# Nanobody substitutions against the transcriptional antiterminator BglG

The target is the transcriptional antiterminator BglG from Bifidobacterium longum.

Target sequence: MTGVIQQLLAVIESTYNIELDEHSVNVGRFITHLRYLFVRIHQHEQLSKEPEAIISSIMSSYAKASKCARLIASLIELRLDTMLTEDEVAYLTLHVARVTDQTNQNRSSDIPDHPRLAHMSQ

Starting nanobody, numbered sequentially along the chain: QVQLVESGGGMVQPGGSLRLSCAASGFVFSFAEMSWVRRAPGKGPEWVSTIDGHGNATNYADSVKGRFTISRDNAKNTLYLQMNSLKPEDTALYYCAADDVVNQRYHWGQGTQVTVSS

Modelled complex:
Amino acid sequence: MTGVIQQLLAVIESTYNIELDEHSVNVGRFITHLRYLFVRIHQHEQLSKEPEAIISSIMSSYAKASKCARLIASLIELRLDTMLTEDEVAYLTLHVARVTDQTNQNRSSDIPDHPRLAHMSQ
Amino acid sequence: QVQLVESGGGMVQPGGSLRLSCAASGFVFSFAEMSWVRRAPGKGPEWVSTIDGHGNATNYADSVKGRFTISRDNAKNTLYLQMNSLKPEDTALYYCAADDVVNQRYHWGQGTQVTVSS
Repeated sequence: MTGVIQQLLAVIESTYNIELDEHSVNVGRFITHLRYLFVRIHQHEQLSKEPEAIISSIMSSYAKASKCARLIASLIELRLDTMLTEDEVAYLTLHVARVTDQTNQNRSSDIPDHPRLAHMSQ
Repeated sequence: QVQLVESGGGMVQPGGSLRLSCAASGFVFSFAEMSWVRRAPGKGPEWVSTIDGHGNATNYADSVKGRFTISRDNAKNTLYLQMNSLKPEDTALYYCAADDVVNQRYHWGQGTQVTVSS
């Protein structure tokens, strides 16, 4: 899975013309959410329960991120011989939007230095 | 409007158990990674546990592994923390925290107090 993750990050870097640092908090969080997705695929328990209107709203609200997420989803589908639900593509869209958003970095001096907490600030 | 309301805290003797709840509203709960964070008197916040949107992946701080269990019920929009074998060092204000990815915001509750003393 490590090689798949690096390929997915490369798609984001190419789409946004940016560099992603695998050791940064934001990229570490994104990788964590990819691992959650891989676990759901492995367990045959993909996200599927949100109303279609919510999913559509996410995809339209984050147009660039949704285009990127579909490229990522296609790579995952090929590598894992699976089909992602539209809920999973919307989930990816949101996390691509977060990891590429240079203006909303969450940093905290009061929160323990743990990957799951580094974005949590007052 | 987002709400996170913790409950289930209280006073308990060492070795005892408590179950904390966090009732959530105002965001897409199933897409949100949820966490418990605690703040002991005179100390900064300490991450306790995290659970993914569907409950498939959990993680724990070393200090609570084997004693605490995080879970969620997405039908009830509720997060839980089962705390067993409680120690005086677990005394803290316990906060529910939500990574609301749909709105790109973090939310915190007001906390529920847990006091472990003889």

All structures and binding effects described here are predicted by computation rather than measured in a laboratory.

## Round 1: Asn56→Gly

What happens when Asn56, in the binder's CDR2 loop, becomes glycine?

Predicted binding is improved, and Gly56 enters the running best. Asparagine hydrogen-bonds to target Gln43 and Glu45, whereas glycine only grazes target Val39 and Gln43. Glycine's small size or backbone freedom may be worth more here than those bonds.

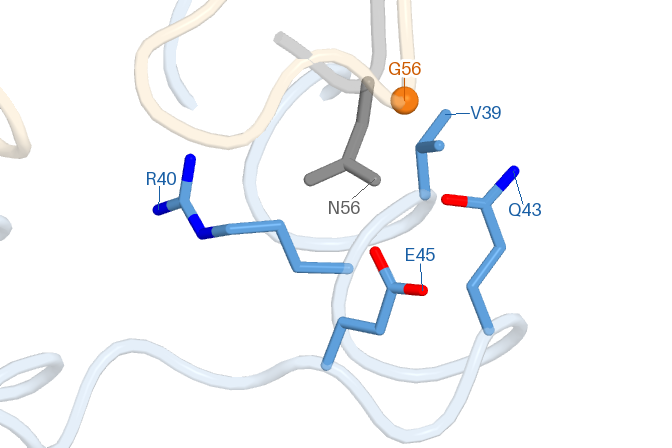
Asn56→Gly beside target Val39, Arg40, Gln43 and Glu45, with the old side chain gray, the new residue orange and the target's residues blue. Dashes in these pictures mark polar contacts in a single prediction; the text counts only contacts that most of the models share.

## Round 2: Asp52→Trp

How does tryptophan fare in place of Asp52 in CDR2?

It is predicted to be severely damaging. Aspartate rests against target Tyr36 and forms a salt bridge with target Arg40, while the variant cannot be placed reliably on BglG. Lost charge pairing and added bulk are both plausible causes.

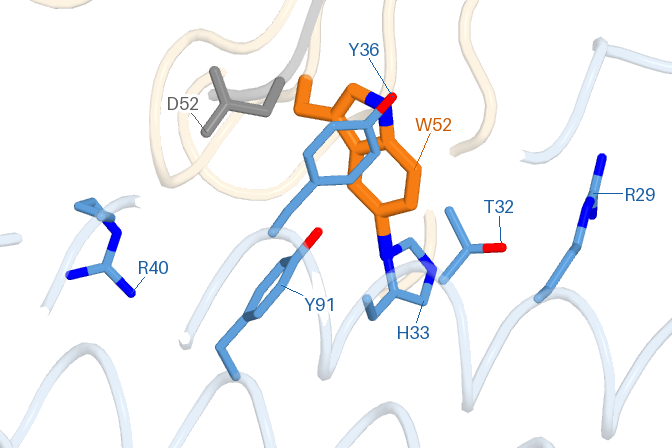
Asp52→Trp among target residues including His33, Tyr36 and Arg40.

## Round 3: Asp100→Asn

What follows from turning Asp100 in CDR3 into its neutral amide, asparagine?

Predicted binding is sharply reduced. Neither residue has a lasting contact with the target, yet the binder shifts: its Phe31 leaves target Glu50 and Asp87, and its Val102 leaves target Leu94. Direct contacts do not explain this, though aspartate may help shape the loop.

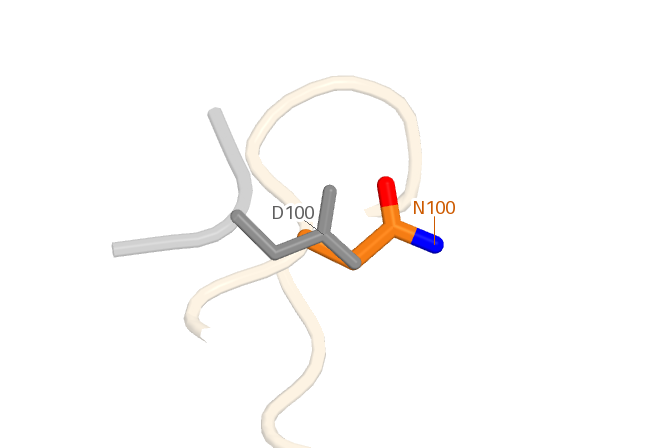
Asp100→Asn, with no target residue near enough to draw.

## Round 4: Val101→Ile

Isoleucine adds one carbon to Val101 in CDR3. What is the effect?

The substitution is predicted to impair binding. Both side chains lie against target Leu94, His95 and Arg98, so the contacts offer no clear reason. Valine may already fill the available space.

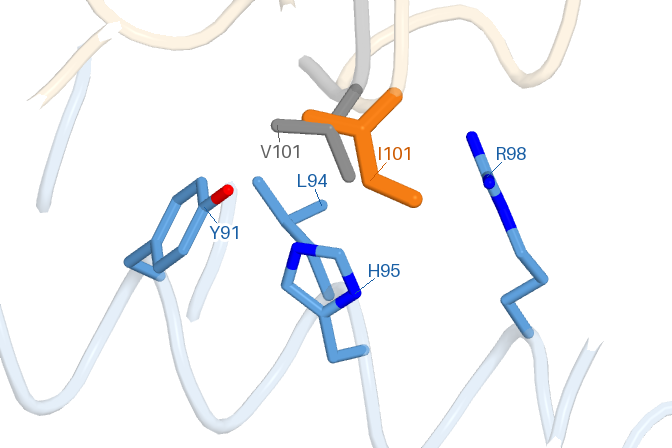
Val101→Ile beside target Tyr91, Leu94, His95 and Arg98.

## Round 5: Gly56→Gln

How does glutamine compare with the running best's Gly56?

The predicted effect is strongly negative. Glutamine hydrogen-bonds to target Gln43 and Glu45, as asparagine does, but the binder moves. It gains contacts with target Ile58 and Tyr62, while binder Glu33 loses target Tyr36 and binder Trp108 loses target Pro115. The new bonds seem to come at the expense of the wider fit.

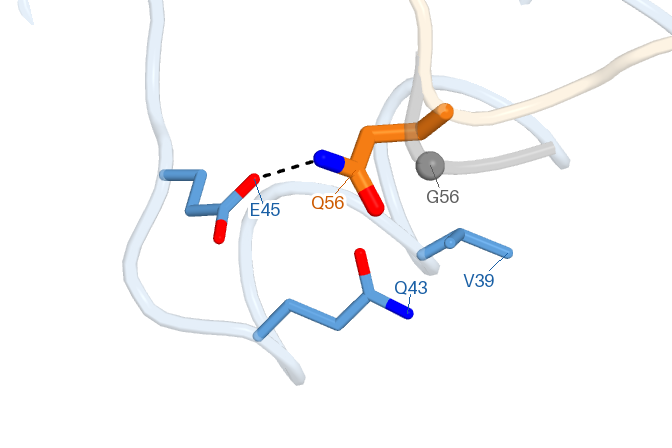
Gly56→Gln near target Val39, Gln43 and Glu45.

## Round 6: Gly56→Arg

What if binder Gly56 becomes a long, positively charged arginine?

Predicted binding is reduced, so glycine stays. Arginine forms a hydrogen bond with target Gln43 and a salt bridge with target Glu45. The binder resettles, its His54 bonding to that same glutamate while its Val37 and Trp108 part from target Pro115. Again, attractive local contacts apparently fail to repay the cost of accommodating a side chain.

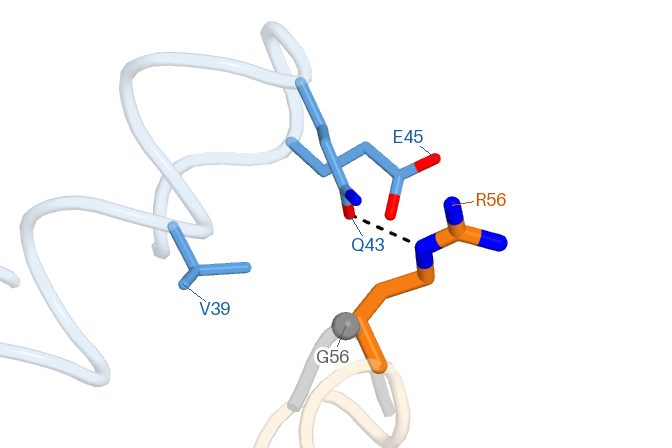
Gly56→Arg alongside target Val39, Gln43 and Glu45.

## Round 7: Gln104→Tyr

What does tyrosine do in place of Gln104 in CDR3?

It is predicted to impair binding severely. Glutamine hydrogen-bonds to the backbone of target Leu94, leans on target Arg98 and bonds through its own backbone to target Arg107. With tyrosine, no dependable complex emerges, perhaps because the rigid ring cannot fit where a flexible chain does.

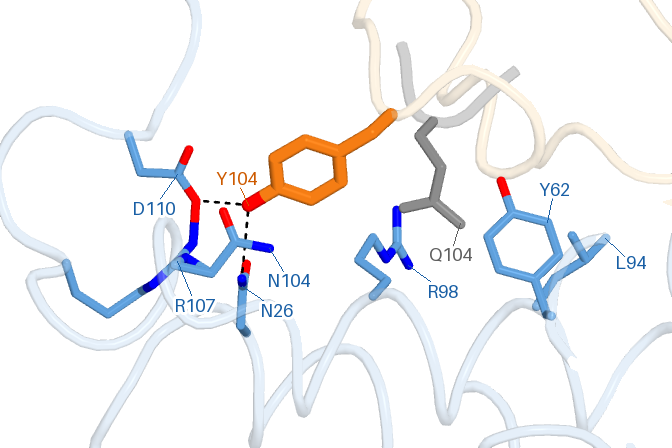
Gln104→Tyr among target residues including Tyr62, Leu94, Arg98 and Arg107.

## Round 8: Thr50→Ile

How does the design respond when Thr50 in CDR2 becomes hydrophobic isoleucine?

The predicted effect is negative. Threonine only brushes target Tyr36, while isoleucine meets target His114 and Leu117. The binder shifts, bringing its Pro45 to target Pro112 and its Asn59 to target Leu117, but drawing its Val37 and Trp108 off target Pro115. The larger residue may force a less favorable seating.

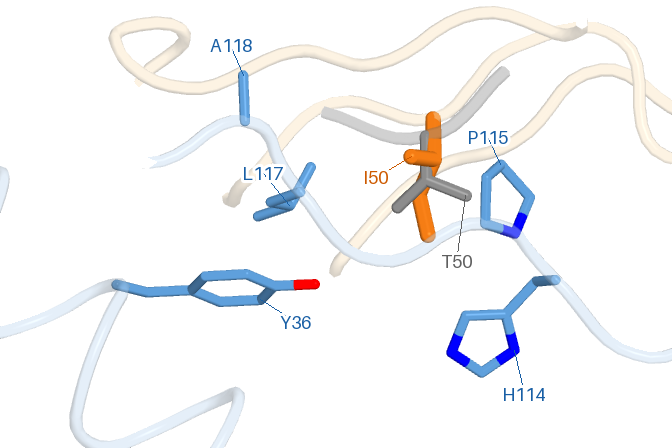
Thr50→Ile with target Tyr36, His114, Pro115 and Leu117.

## Round 9: Gln104→Met

What comes of replacing binder Gln104 with methionine?

The substitution is predicted to be advantageous, and Met104 is carried forward with Gly56. Glutamine's hydrogen bonds give way to packing against target Tyr62, Leu94 and Arg98, although binder Val37 and Trp108 lose target Pro115. A flexible, nonpolar chain probably suits this patch, where even arginine offers a hydrocarbon stem.

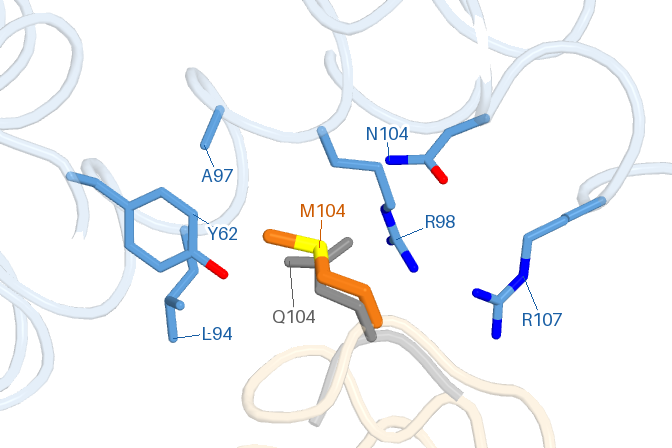
Gln104→Met beside target residues including Tyr62, Leu94, Ala97 and Arg98.

## Round 10: Arg105→Glu

Does it matter if glutamate reverses the charge of Arg105 in CDR3?

Predicted binding is essentially unchanged, and the running best keeps arginine. Neither side chain holds a consistent contact with the target in this comparison, which may be why the reversal is tolerated.

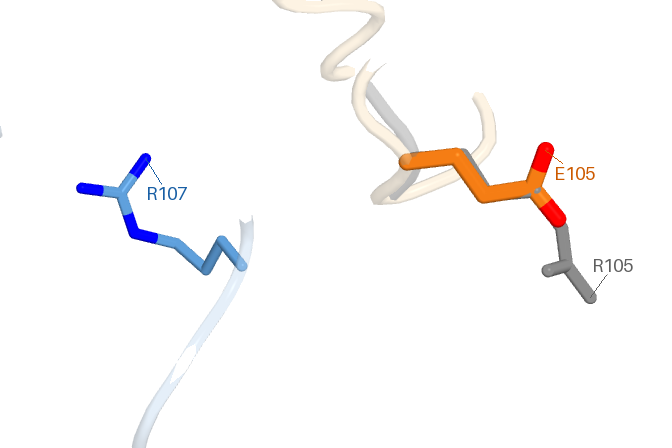
Arg105→Glu near target Arg107.

## Round 11: Asp99→Leu

What happens when Asp99 in CDR3 gives way to leucine, similarly branched but uncharged?

Predicted binding is greatly reduced. Aspartate forms salt bridges with target Arg29 and Arg98, and the leucine variant has no trustworthy bound arrangement. Leucine presumably leaves those positive charges without their partner.

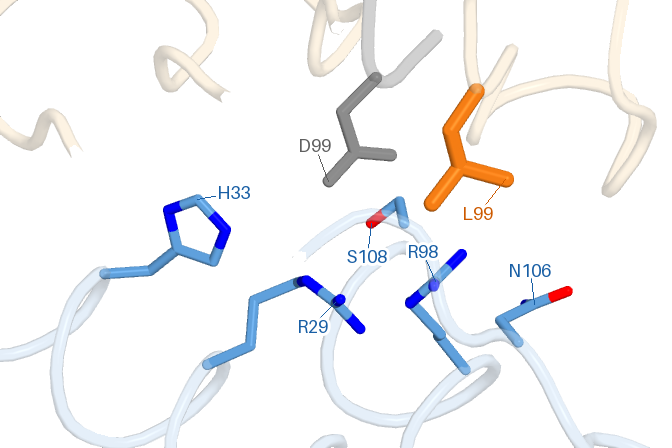
Asp99→Leu among target residues including Arg29, His33 and Arg98.

## Round 12: Thr50→Met

How does unbranched methionine perform in place of binder Thr50?

It is predicted to be highly damaging. Threonine skims target Tyr36 and His114, whereas methionine settles against that tyrosine. This change alone does not explain the loss, but together with isoleucine it suggests that larger hydrophobic residues suit this position poorly.

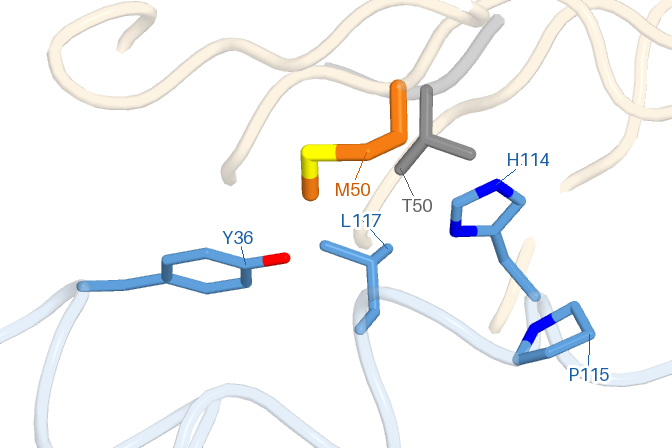
Thr50→Met near target Tyr36, His114, Pro115 and Leu117.

## Round 13: Ala57→Ser

Serine adds a hydroxyl group to Ala57 in CDR2. What is the result?

The substitution is predicted to improve binding, so Ser57 joins Gly56 and Met104 in the running best. Alanine and serine both sit against target Tyr36, and no new hydrogen bond to the target appears at this position. The contacts leave the gain unexplained, though the hydroxyl might favor the loop's shape or hydration.

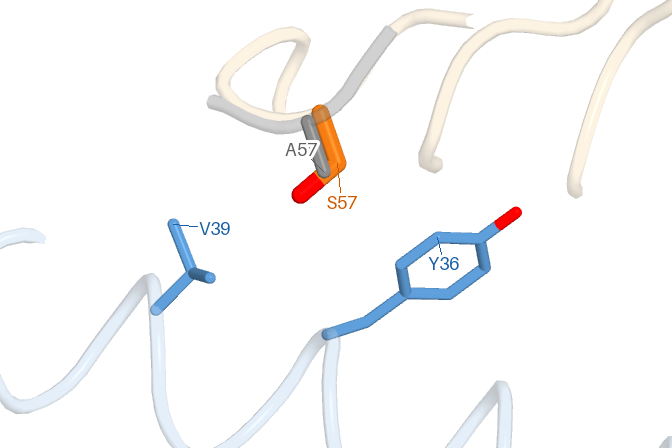
Ala57→Ser beside target Tyr36 and Val39.

## Round 14: Ser30→Asp

What if Ser30 in CDR1 becomes aspartate?

The predicted effect is strongly negative. Serine hydrogen-bonds to target Glu50, while the variant's placement is uncertain. Charged aspartate cannot stand in for serine's hydroxyl as a hydrogen-bond donor, and it probably repels the glutamate.

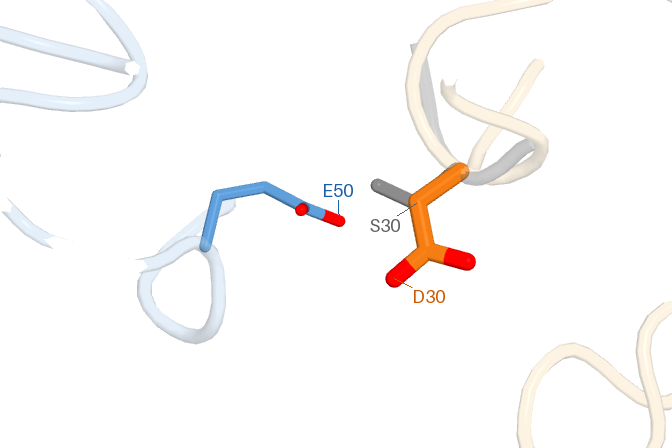
Ser30→Asp near target Glu50, with the variant laid onto the earlier design's pose.

## Round 15: Phe31→Met

How does methionine compare with the aromatic Phe31 of CDR1?

Predicted binding is markedly reduced. Phenylalanine nestles among target Leu47, Glu50, Asp87, Ala90, Tyr91 and Leu94. Methionine instead touches only target Ile58, and the binder moves so that its Trp108 meets target Asp110 and Pro112. The broad, flat ring appears to anchor the loop in a way that hydrophobicity alone cannot.

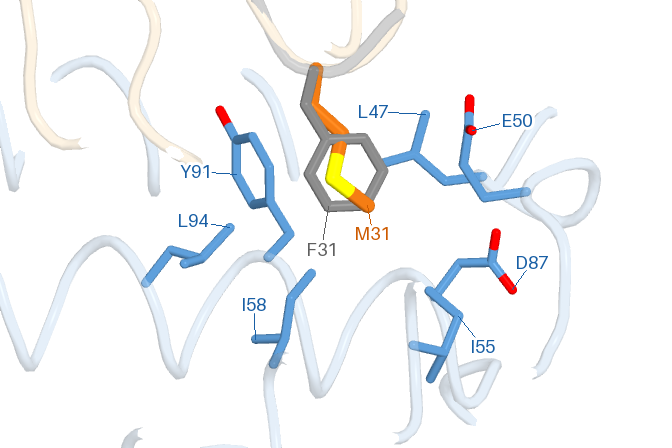
Phe31→Met among target residues including Leu47, Glu50, Ile58, Tyr91 and Leu94.

## Round 16: Val101→Phe

What does a phenylalanine ring do in place of binder Val101?

It is predicted to impair binding greatly. The ring keeps valine's contacts with target Leu94, His95 and Arg98 and adds Tyr91, but the binder slides toward target Ile54 and Ile58. Binder Phe31 loses target Leu47, and binder Glu33 loses its packing against target His33 and its hydrogen bond to target Tyr36. The bulk seems to pry CDR1 out of place.

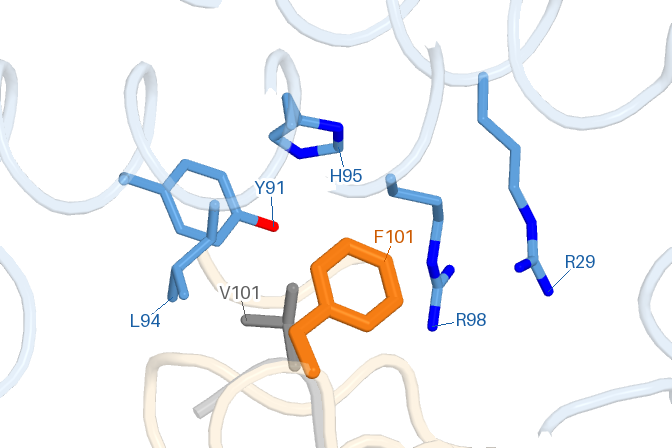
Val101→Phe with target Arg29, Tyr91, Leu94, His95 and Arg98.

## Round 17: Val101→Met

How does the design fare with flexible methionine replacing binder Val101?

This substitution is also predicted to be very damaging. Methionine likewise adds target Tyr91 to valine's contacts and displaces the binder. Binder Phe31 trades target Leu47 for Ile55 and Ile58, and binder Glu33 suffers the same losses as with phenylalanine. All three replacements are larger than valine, which points to a size limit.

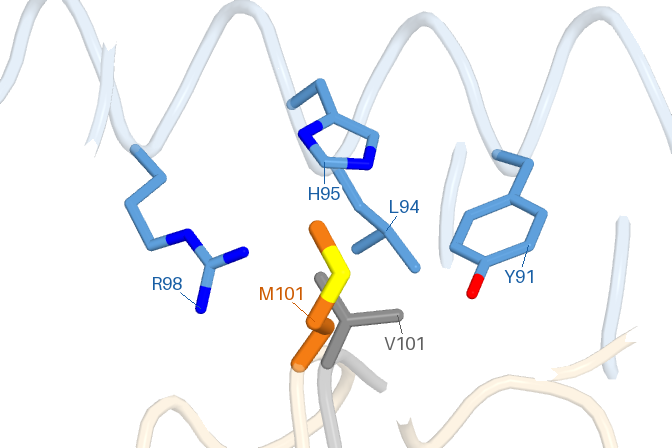
Val101→Met alongside target Tyr91, Leu94, His95 and Arg98.

## Round 18: Asp99→Ser

What follows when binder Asp99 becomes small, polar serine?

Predicted binding is sharply reduced. Where aspartate pairs with target Arg29 and Arg98, serine yields no convincing complex. Since polar serine and nonpolar leucine both fare badly, the negative charge is probably what matters.

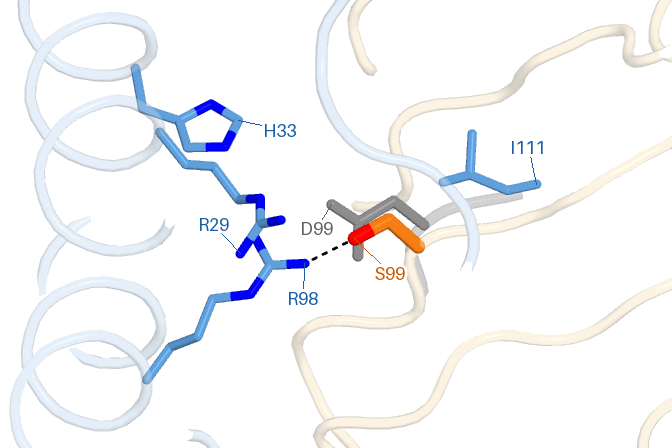
Asp99→Ser near target Arg29, His33, Arg98 and Ile111.

## Round 19: Ala98→Phe

What is the effect of exchanging Ala98, at the base of CDR3, for phenylalanine?

The predicted effect is heavily negative. Alanine has no stable target contact, and the variant cannot be positioned with confidence, so contacts give no explanation. A large ring might crowd the nanobody's own structure and disturb its neighboring Asp99.

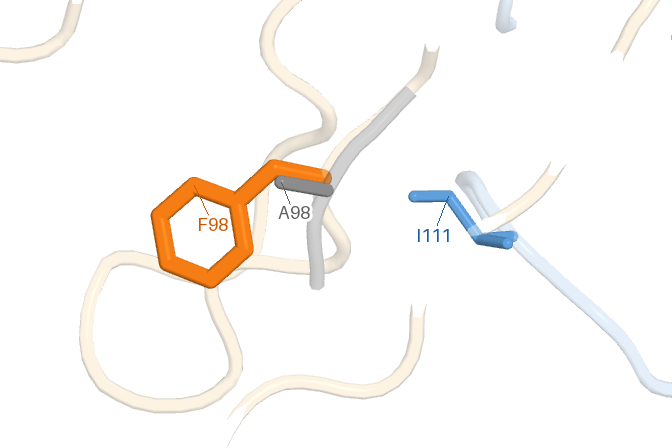
Ala98→Phe near target Ile111, with the variant superimposed on the earlier design's pose.

## The design with Asn56→Gly, Ala57→Ser and Gln104→Met

The overall best is the variant from round 13, which carries these three substitutions. Its predicted binding is greatly improved over the start, and its interface is modelled with confidence.

Final sequence: QVQLVESGGGMVQPGGSLRLSCAASGFVFSFAEMSWVRRAPGKGPEWVSTIDGHGGSTNYADSVKGRFTISRDNAKNTLYLQMNSLKPEDTALYYCAADDVVNMRYHWGQGTQVTVSS

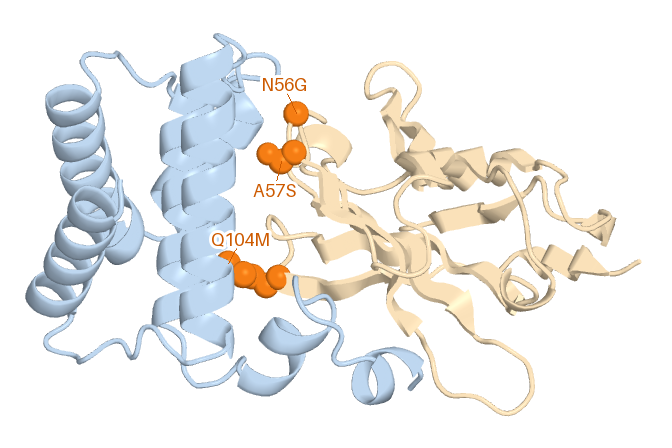
The whole final complex, with the target pale blue, the binder pale orange and the side chains that differ from the start as orange spheres.

## What BglG wants from a binder

The predictions favor acidic residues facing the target's arginines: binder Asp99 against target Arg29 and Arg98, and binder Asp52 against target Arg40. Hydrogen bonds accompany them, from binder Ser30, Glu33 and His54 to target Glu50, Tyr36 and Glu45, respectively.

Around target Leu94, they favor hydrophobic side chains of particular shapes: an aromatic ring at binder position 31, compact valine at 101 and flexible methionine at 104. In CDR2, small residues do best at three positions, with threonine at 50, glycine at 56 and serine at 57.

The predictions argue against extra bulk at binder positions 50, 52, 56, 98 and 101, tyrosine at 104, and a negative charge at 30. They also disfavor neutralizing binder Asp99 or Asp100, even though the latter has no lasting target contact, while position 105 tolerates a charge reversal. Overall, they favor preserving the way the whole nanobody sits over adding local contacts that shift it.